The target, a bacterial cystatin domain-containing protein: MSEQAVLVGGWTAYHKLTAEDQAVFDQALKGFVGVQYVPFEVSTQVVAGTNYRFKCKSTVPLAKPIHGEAVVQIFKSLDGDAHITSITPI

The starting binder, a minibinder of 69 residues: DNMSFEEKLAKVESLIRESMSMVKSGEAKKDPFKLINLLLEAGKTAEGSPRLGRILYRAILKIAFLLNQ

The site was a largely hydrophobic stretch of the target's β-strands and adjoining loops, met chiefly by helix 3 of the binder. Binder Tyr57 lay against target Val60, Ile66, Gly68 and Pro89, and hydrogen-bonded to target Ser58 and the backbone of target Glu69. Arg58, Ile60, Leu61, Ala64, Phe65 and Asn68 completed that face of the helix, while binder Leu40 and Glu47 reached the target loop bearing Leu62 and Lys64.

All structures and effects described here were computed, and none has been confirmed by experiment. Each mutant was compared with the parent sequence, meaning the best design up to that point. Residues belong to the binder unless assigned to the target.

It seemed that p.Ala64Gln, placed in the parent sequence, was unfavorable to predicted binding. Ala64 had rested against target Phe32 and Val35, whereas the mutant could not be placed reliably on the target. A long, polar side chain probably fitted poorly where a methyl group had met a hydrophobic surface.

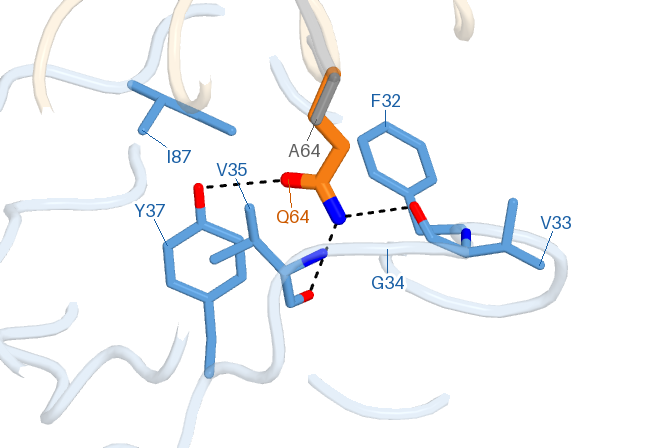
The p.Ala64Gln edit near target Phe32 and Val35, with the old side chain in gray, the new one in orange and target residues in blue. The close-ups each come from a single predicted structure, whose polar contacts are dashed; a bond that most other predictions lack is treated as absent in the text.

The binder was next modified through p.Glu47Gln/p.Leu61Met, and its predicted affinity fell sharply. Glu47, in a loop, had lain against target Lys64, and Leu61 against target Val35 and Pro89; the new contacts were uncertain. Either the loss of a negative charge beside lysine or the exchange of branched leucine for flexible methionine could have been responsible.

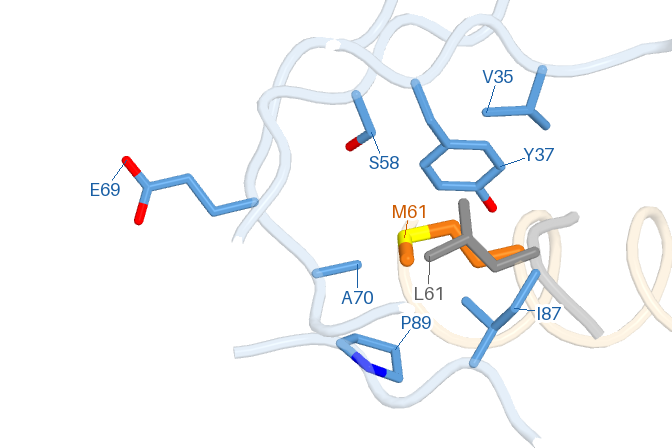
The p.Leu61Met edit near target Val35, Ile87 and Pro89.

Carrying p.Tyr57Met/p.Leu61Ile, the modelled complex appeared less stable than that of the parent sequence. No dependable arrangement emerged. Methionine lacks the ring and hydroxyl with which Tyr57 had engaged the target strands, and isoleucine branches closer to the backbone than leucine, but the pair did not reveal what each edit contributed.

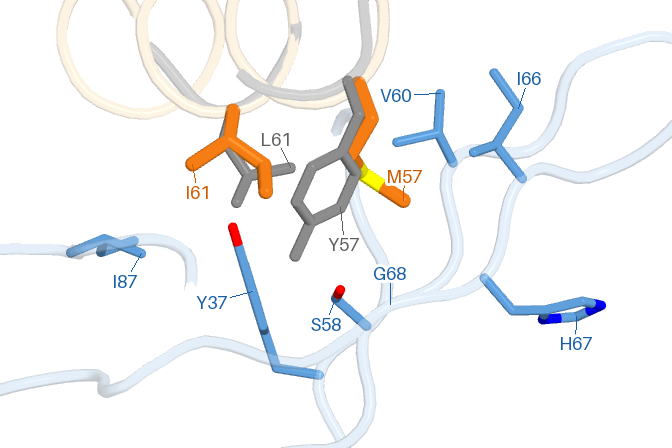
The p.Tyr57Met/p.Leu61Ile edits near target Ser58, Val60, Ile66 and Ile87.

On its own, p.Tyr57Met seemed to diminish predicted affinity greatly. The binding geometry was again unresolved, and the loss suggested that a flexible hydrophobic chain could not replace tyrosine's combination of flat packing and hydrogen bonds to target Ser58 and Glu69. The contacts did not explain why the penalty had been milder with Ile61 present.

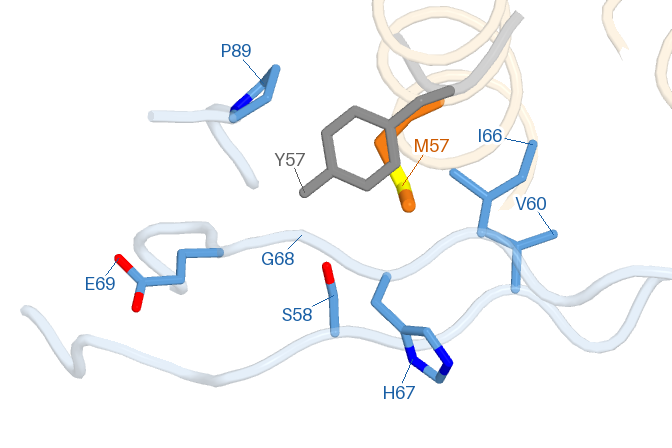
The p.Tyr57Met edit near target Ser58, Ile66 and Glu69.

Following p.Leu61Ala, the binder was predicted to bind much more weakly. Leu61 had spanned target Val35 and Pro89, and without it no convincing complex formed in the model. Alanine suits a helix well, so the likelier cause was the hydrophobic bulk removed from the middle of the interface.

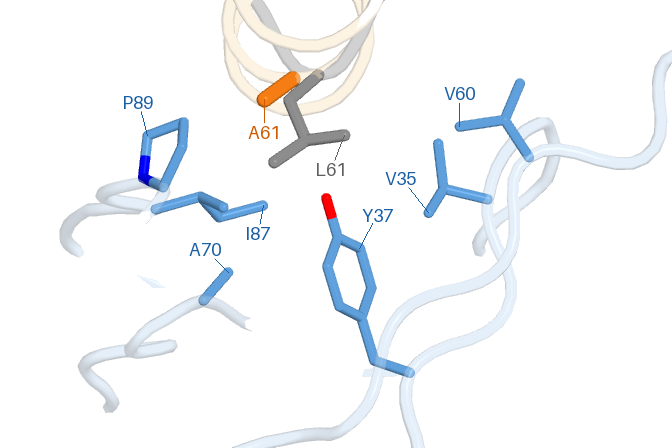
The p.Leu61Ala edit near target Val35, Tyr37 and Pro89.

In the parent sequence, p.Tyr57Trp/p.Ala64Leu appeared highly unfavorable to computed binding. Both edits enlarged residues already touching the target, and the mutant's position was left in doubt. Tryptophan may have failed to reproduce the hydrogen bonds of tyrosine, or leucine may have crowded target Phe32 and Val35.

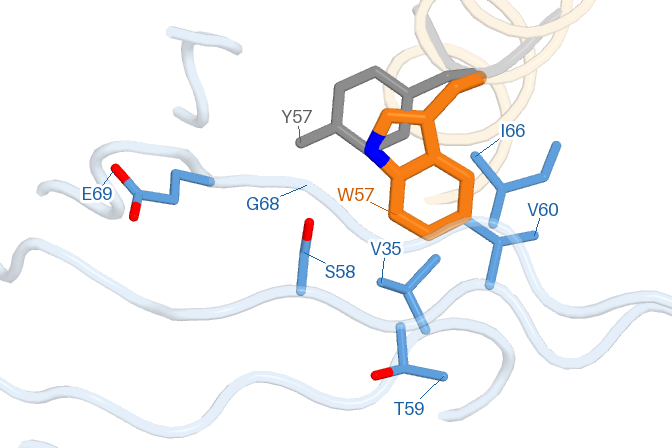
The p.Tyr57Trp edit, overlaid on the parent pose, near target Ser58, Val60 and Glu69.

With p.Asn68Ile as the modification, predicted affinity dropped steeply. Asn68, near the binder's C terminus, had touched target Phe32 and hydrogen-bonded to the backbone of target Val33. No trustworthy contacts could be assigned to isoleucine, but its hydrocarbon side chain cannot make such a bond, which may have anchored this end of the helix.

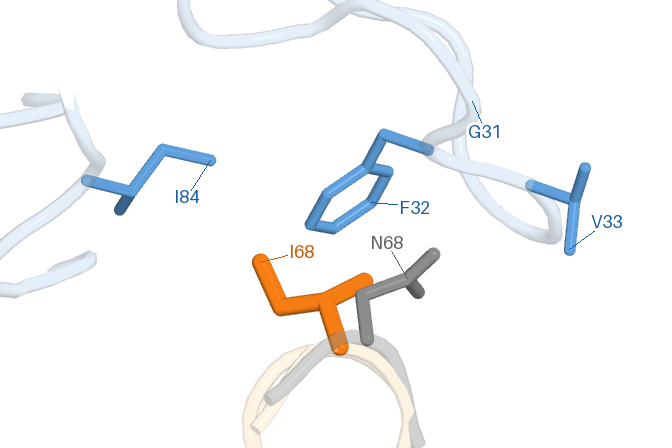
The p.Asn68Ile edit, overlaid on the parent pose, near target Phe32 and Val33.

Bearing p.Gly43Tyr/p.Ile60Val, the predicted complex looked less stable than before. Gly43 in helix 2 had only grazed target Leu62, while Ile60 had sat against target Val60 and Leu62. The mutant had no well-defined placement; a bulky ring at position 43 and a shorter reach at position 60 were both plausible causes.

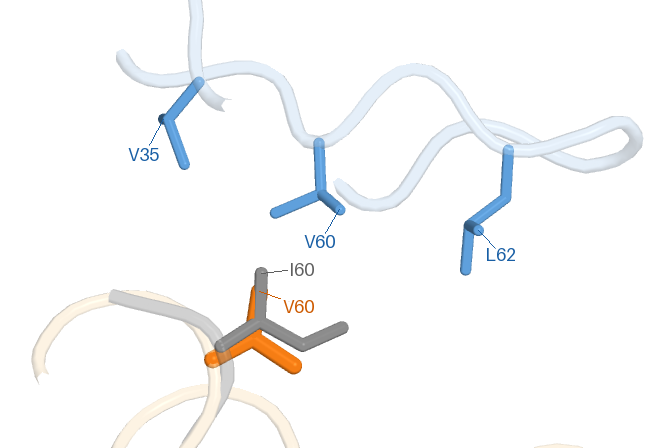
The p.Ile60Val edit near target Val35, Val60 and Leu62.

The pair p.Leu56Gln/p.Asn68Phe seemed to reduce computed affinity severely. Leu56 had made only glancing contact with target Leu62 and Ile66, and glutamine brought polarity to that hydrophobic edge. Phenylalanine, like isoleucine before it, removed the amide at position 68. The resulting structure was uncertain, and neither edit could be singled out.

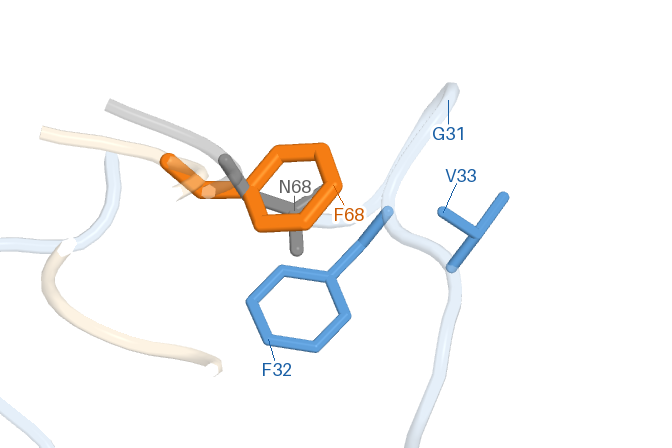
The p.Asn68Phe edit, overlaid on the parent pose, near target Gly31, Phe32 and Val33.

After p.Leu40Arg/p.Tyr57Leu, the binder was expected to hold the target far more weakly. It found no reliable orientation. Losing the tyrosine was a likely cause, given the single methionine mutant, although arginine also put a positive charge where Leu40 had met target Leu62, on the loop that carries target Lys64.

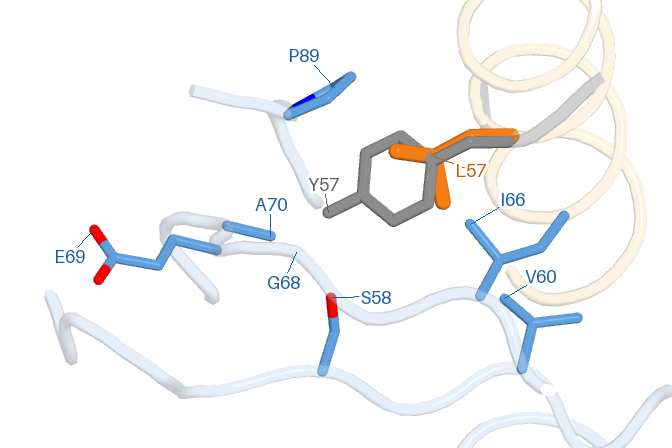
The p.Tyr57Leu edit, overlaid on the parent pose, near target Ser58, Ile66 and Pro89.

It seemed that p.Ile36His/p.Glu47Asp was favorable to predicted binding, and this mutant became the parent sequence. Asp47 stayed against target Lys64 and formed a salt bridge with it, while Leu40 lost its packing against target Leu62. Position 36 in helix 2 had no persistent target contact before or after. The ion pair offered a possible explanation, but an indirect effect of histidine could not be excluded.

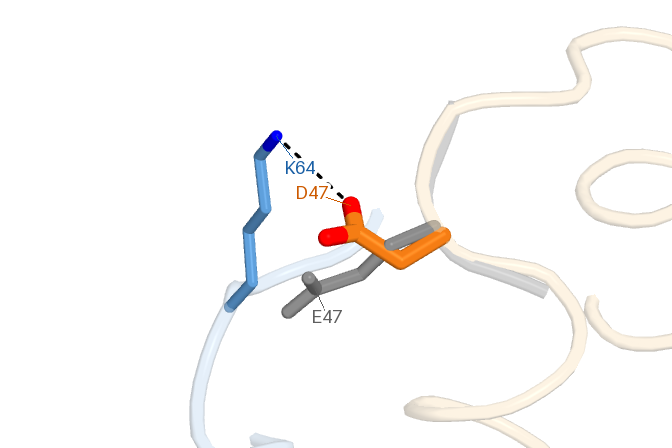
The p.Glu47Asp edit beside target Lys64.

This parent sequence was modified through p.Asn68Met, and its predicted affinity fell a long way. The contacts of Asn68 with target Phe32 and Val33 gave way to an ill-defined complex. Branched, aromatic and flexible hydrophobic residues had now each accompanied a large loss here, pointing to the hydrogen bond as the feature that mattered.

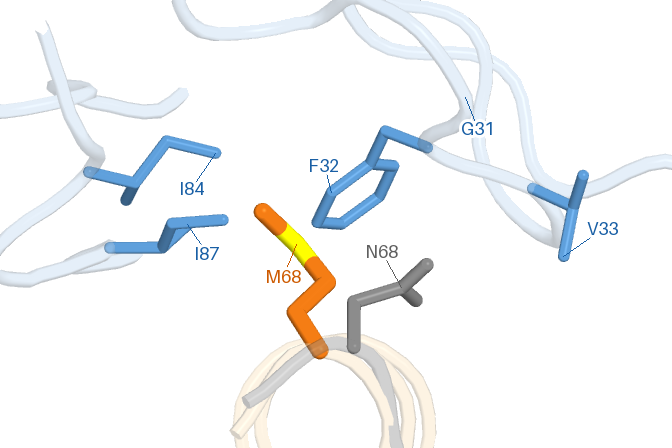
The p.Asn68Met edit, overlaid on the parent pose, near target Phe32, Val33 and Ile84.

Carrying p.Leu40Glu, the modelled complex appeared more stable, and the edit was kept. Leu40 had by then only brushed target Ala63. Glu40 packed against target Leu62 and Ala63 and hydrogen-bonded to the latter's backbone, although Tyr57 lost contact with target Val60. Glutamate probably suited this loop because its methylene groups can lie along nonpolar side chains while its carboxylate accepts a bond from an exposed backbone NH.

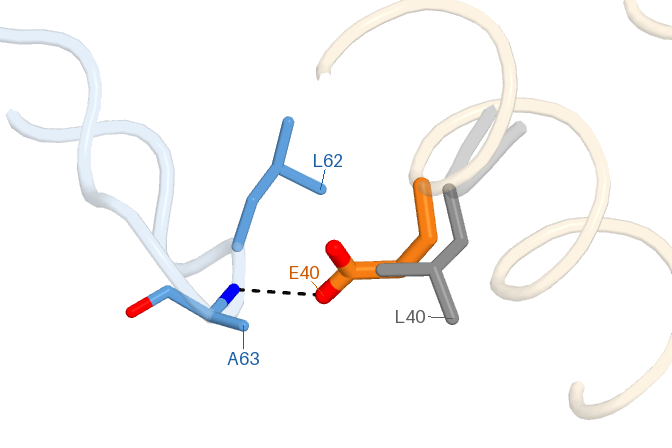
The p.Leu40Glu edit beside target Leu62 and Ala63.

The reversion p.Asp47Glu seemed to leave predicted affinity essentially intact, so the parent sequence retained Asp47. Glutamate preserved the salt bridge to target Lys64 but not the packing against it, and Tyr57 regained target Val60. In this background either acid apparently served, a reason for caution in crediting the earlier gain to aspartate alone.

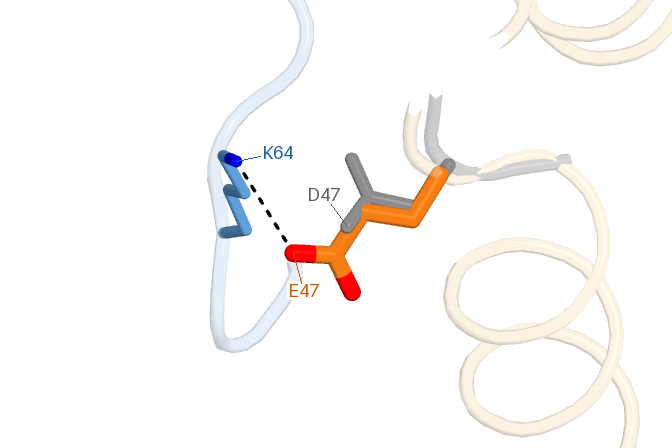
The p.Asp47Glu edit beside target Lys64.

Following p.Arg58Lys/p.Leu67Tyr, the binder was predicted to bind more strongly, and both edits entered the parent sequence. Lys58 rested on target Pro89 as arginine had. Leu67 had made no lasting contact, whereas Tyr67 reached target Val33, and Leu61 additionally met target Ile87. The longer aromatic side chain plausibly widened the hydrophobic interface, though it was not tested alone.

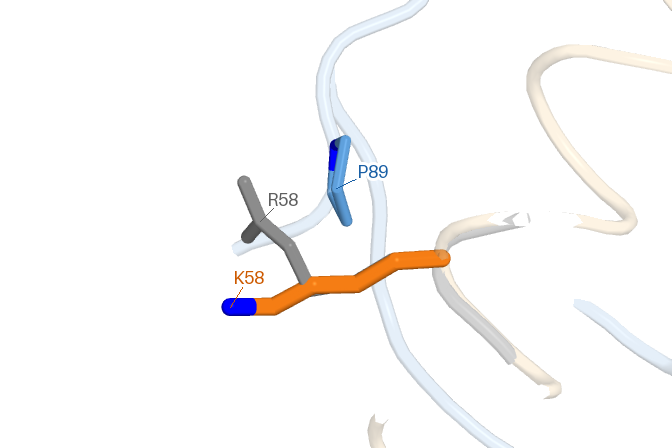
The p.Arg58Lys edit beside target Pro89.

Placed in that parent sequence, p.Lys58Val appeared inconsequential for computed binding and was not carried forward. Valine touched target Pro89 just as lysine had. This suggested that the proline ring needed only some aliphatic surface from position 58, with little regard for charge.

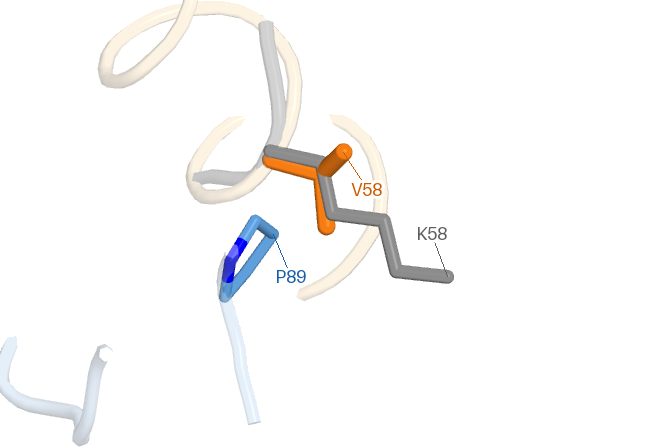
The p.Lys58Val edit beside target Pro89.

When the binder was modified through p.Glu40Phe/p.Tyr67Arg, its predicted affinity fell sharply. Phe40 still touched target Ala63 but lost the backbone hydrogen bond and the contact with target Leu62, and Arg67 scarcely reached target Val33. Tyr57 also parted from target Pro89, and Leu61 from target Ile87. Weakening both edges together may have loosened the center.

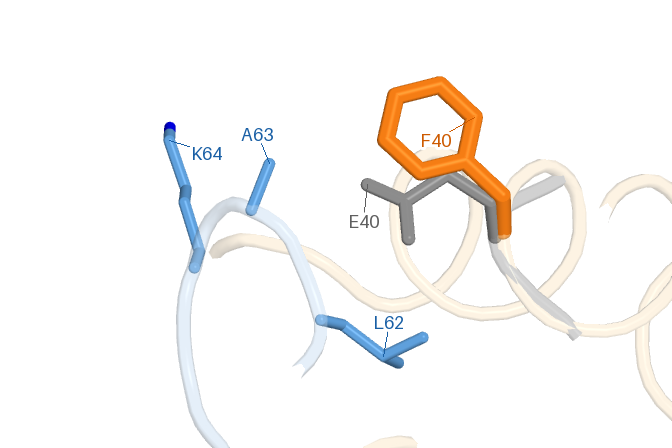
The p.Glu40Phe edit near target Leu62, Ala63 and Lys64.

With p.Tyr57Glu/p.Leu61Pro, the modelled complex appeared far less stable than that of the parent sequence. Glu57 lay against target His67 and Gly68 without the hydrogen bonds of tyrosine. Pro61 kept target Pro89 but lost target Val35 and Ile87, and a hydrogen bond from Arg54 to the backbone of target Ile90 disappeared. A charge on a largely nonpolar surface and a proline within helix 3 could each have been costly.

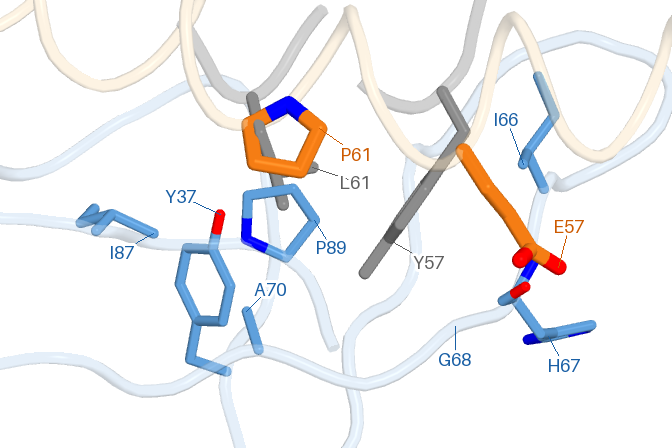
The p.Tyr57Glu/p.Leu61Pro edits near target His67, Gly68, Ile87 and Pro89.

The best design overall carried p.Ile36His/p.Leu40Glu/p.Glu47Asp/p.Arg58Lys/p.Leu67Tyr. Its interface was modelled with confidence, and it was predicted to bind far better than the starting binder.

Its sequence was: DNMSFEEKLAKVESLIRESMSMVKSGEAKKDPFKLHNLLEEAGKTADGSPRLGRILYKAILKIAFLYNQ

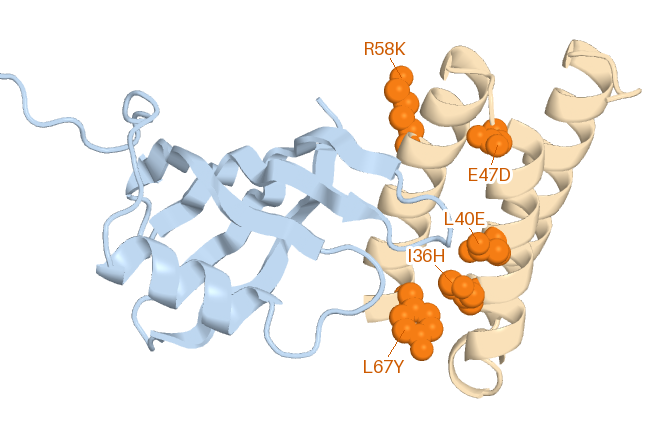
The whole final complex, with the target in pale blue, the binder in pale orange and the side chains that differ from the start as orange spheres.

Against this target, the predictions favored a helix with a closely fitted hydrophobic face held by hydrogen bonds. Position 57 called for tyrosine, which packed on the strands while bonding to target Ser58 and Glu69. Position 61 called for the bulk of leucine against target Val35, Ile87 and Pro89, and position 68 for asparagine at the backbone of target Val33. Ile60 covered target Val60, and Phe65, which was never varied, covered target Ile84 through Ile87. Position 64 fared best as a small alanine.

Around that core, the favored designs offered glutamate at position 40 to the backbone of target Ala63, either acid at position 47 to target Lys64 and, on the evidence of paired edits, tyrosine at position 67 to target Val33. Position 58 accepted lysine or valine alike. The predictions argued against replacing Tyr57, shortening Leu61, enlarging Ala64 or trading the amide of Asn68 for a hydrophobic side chain.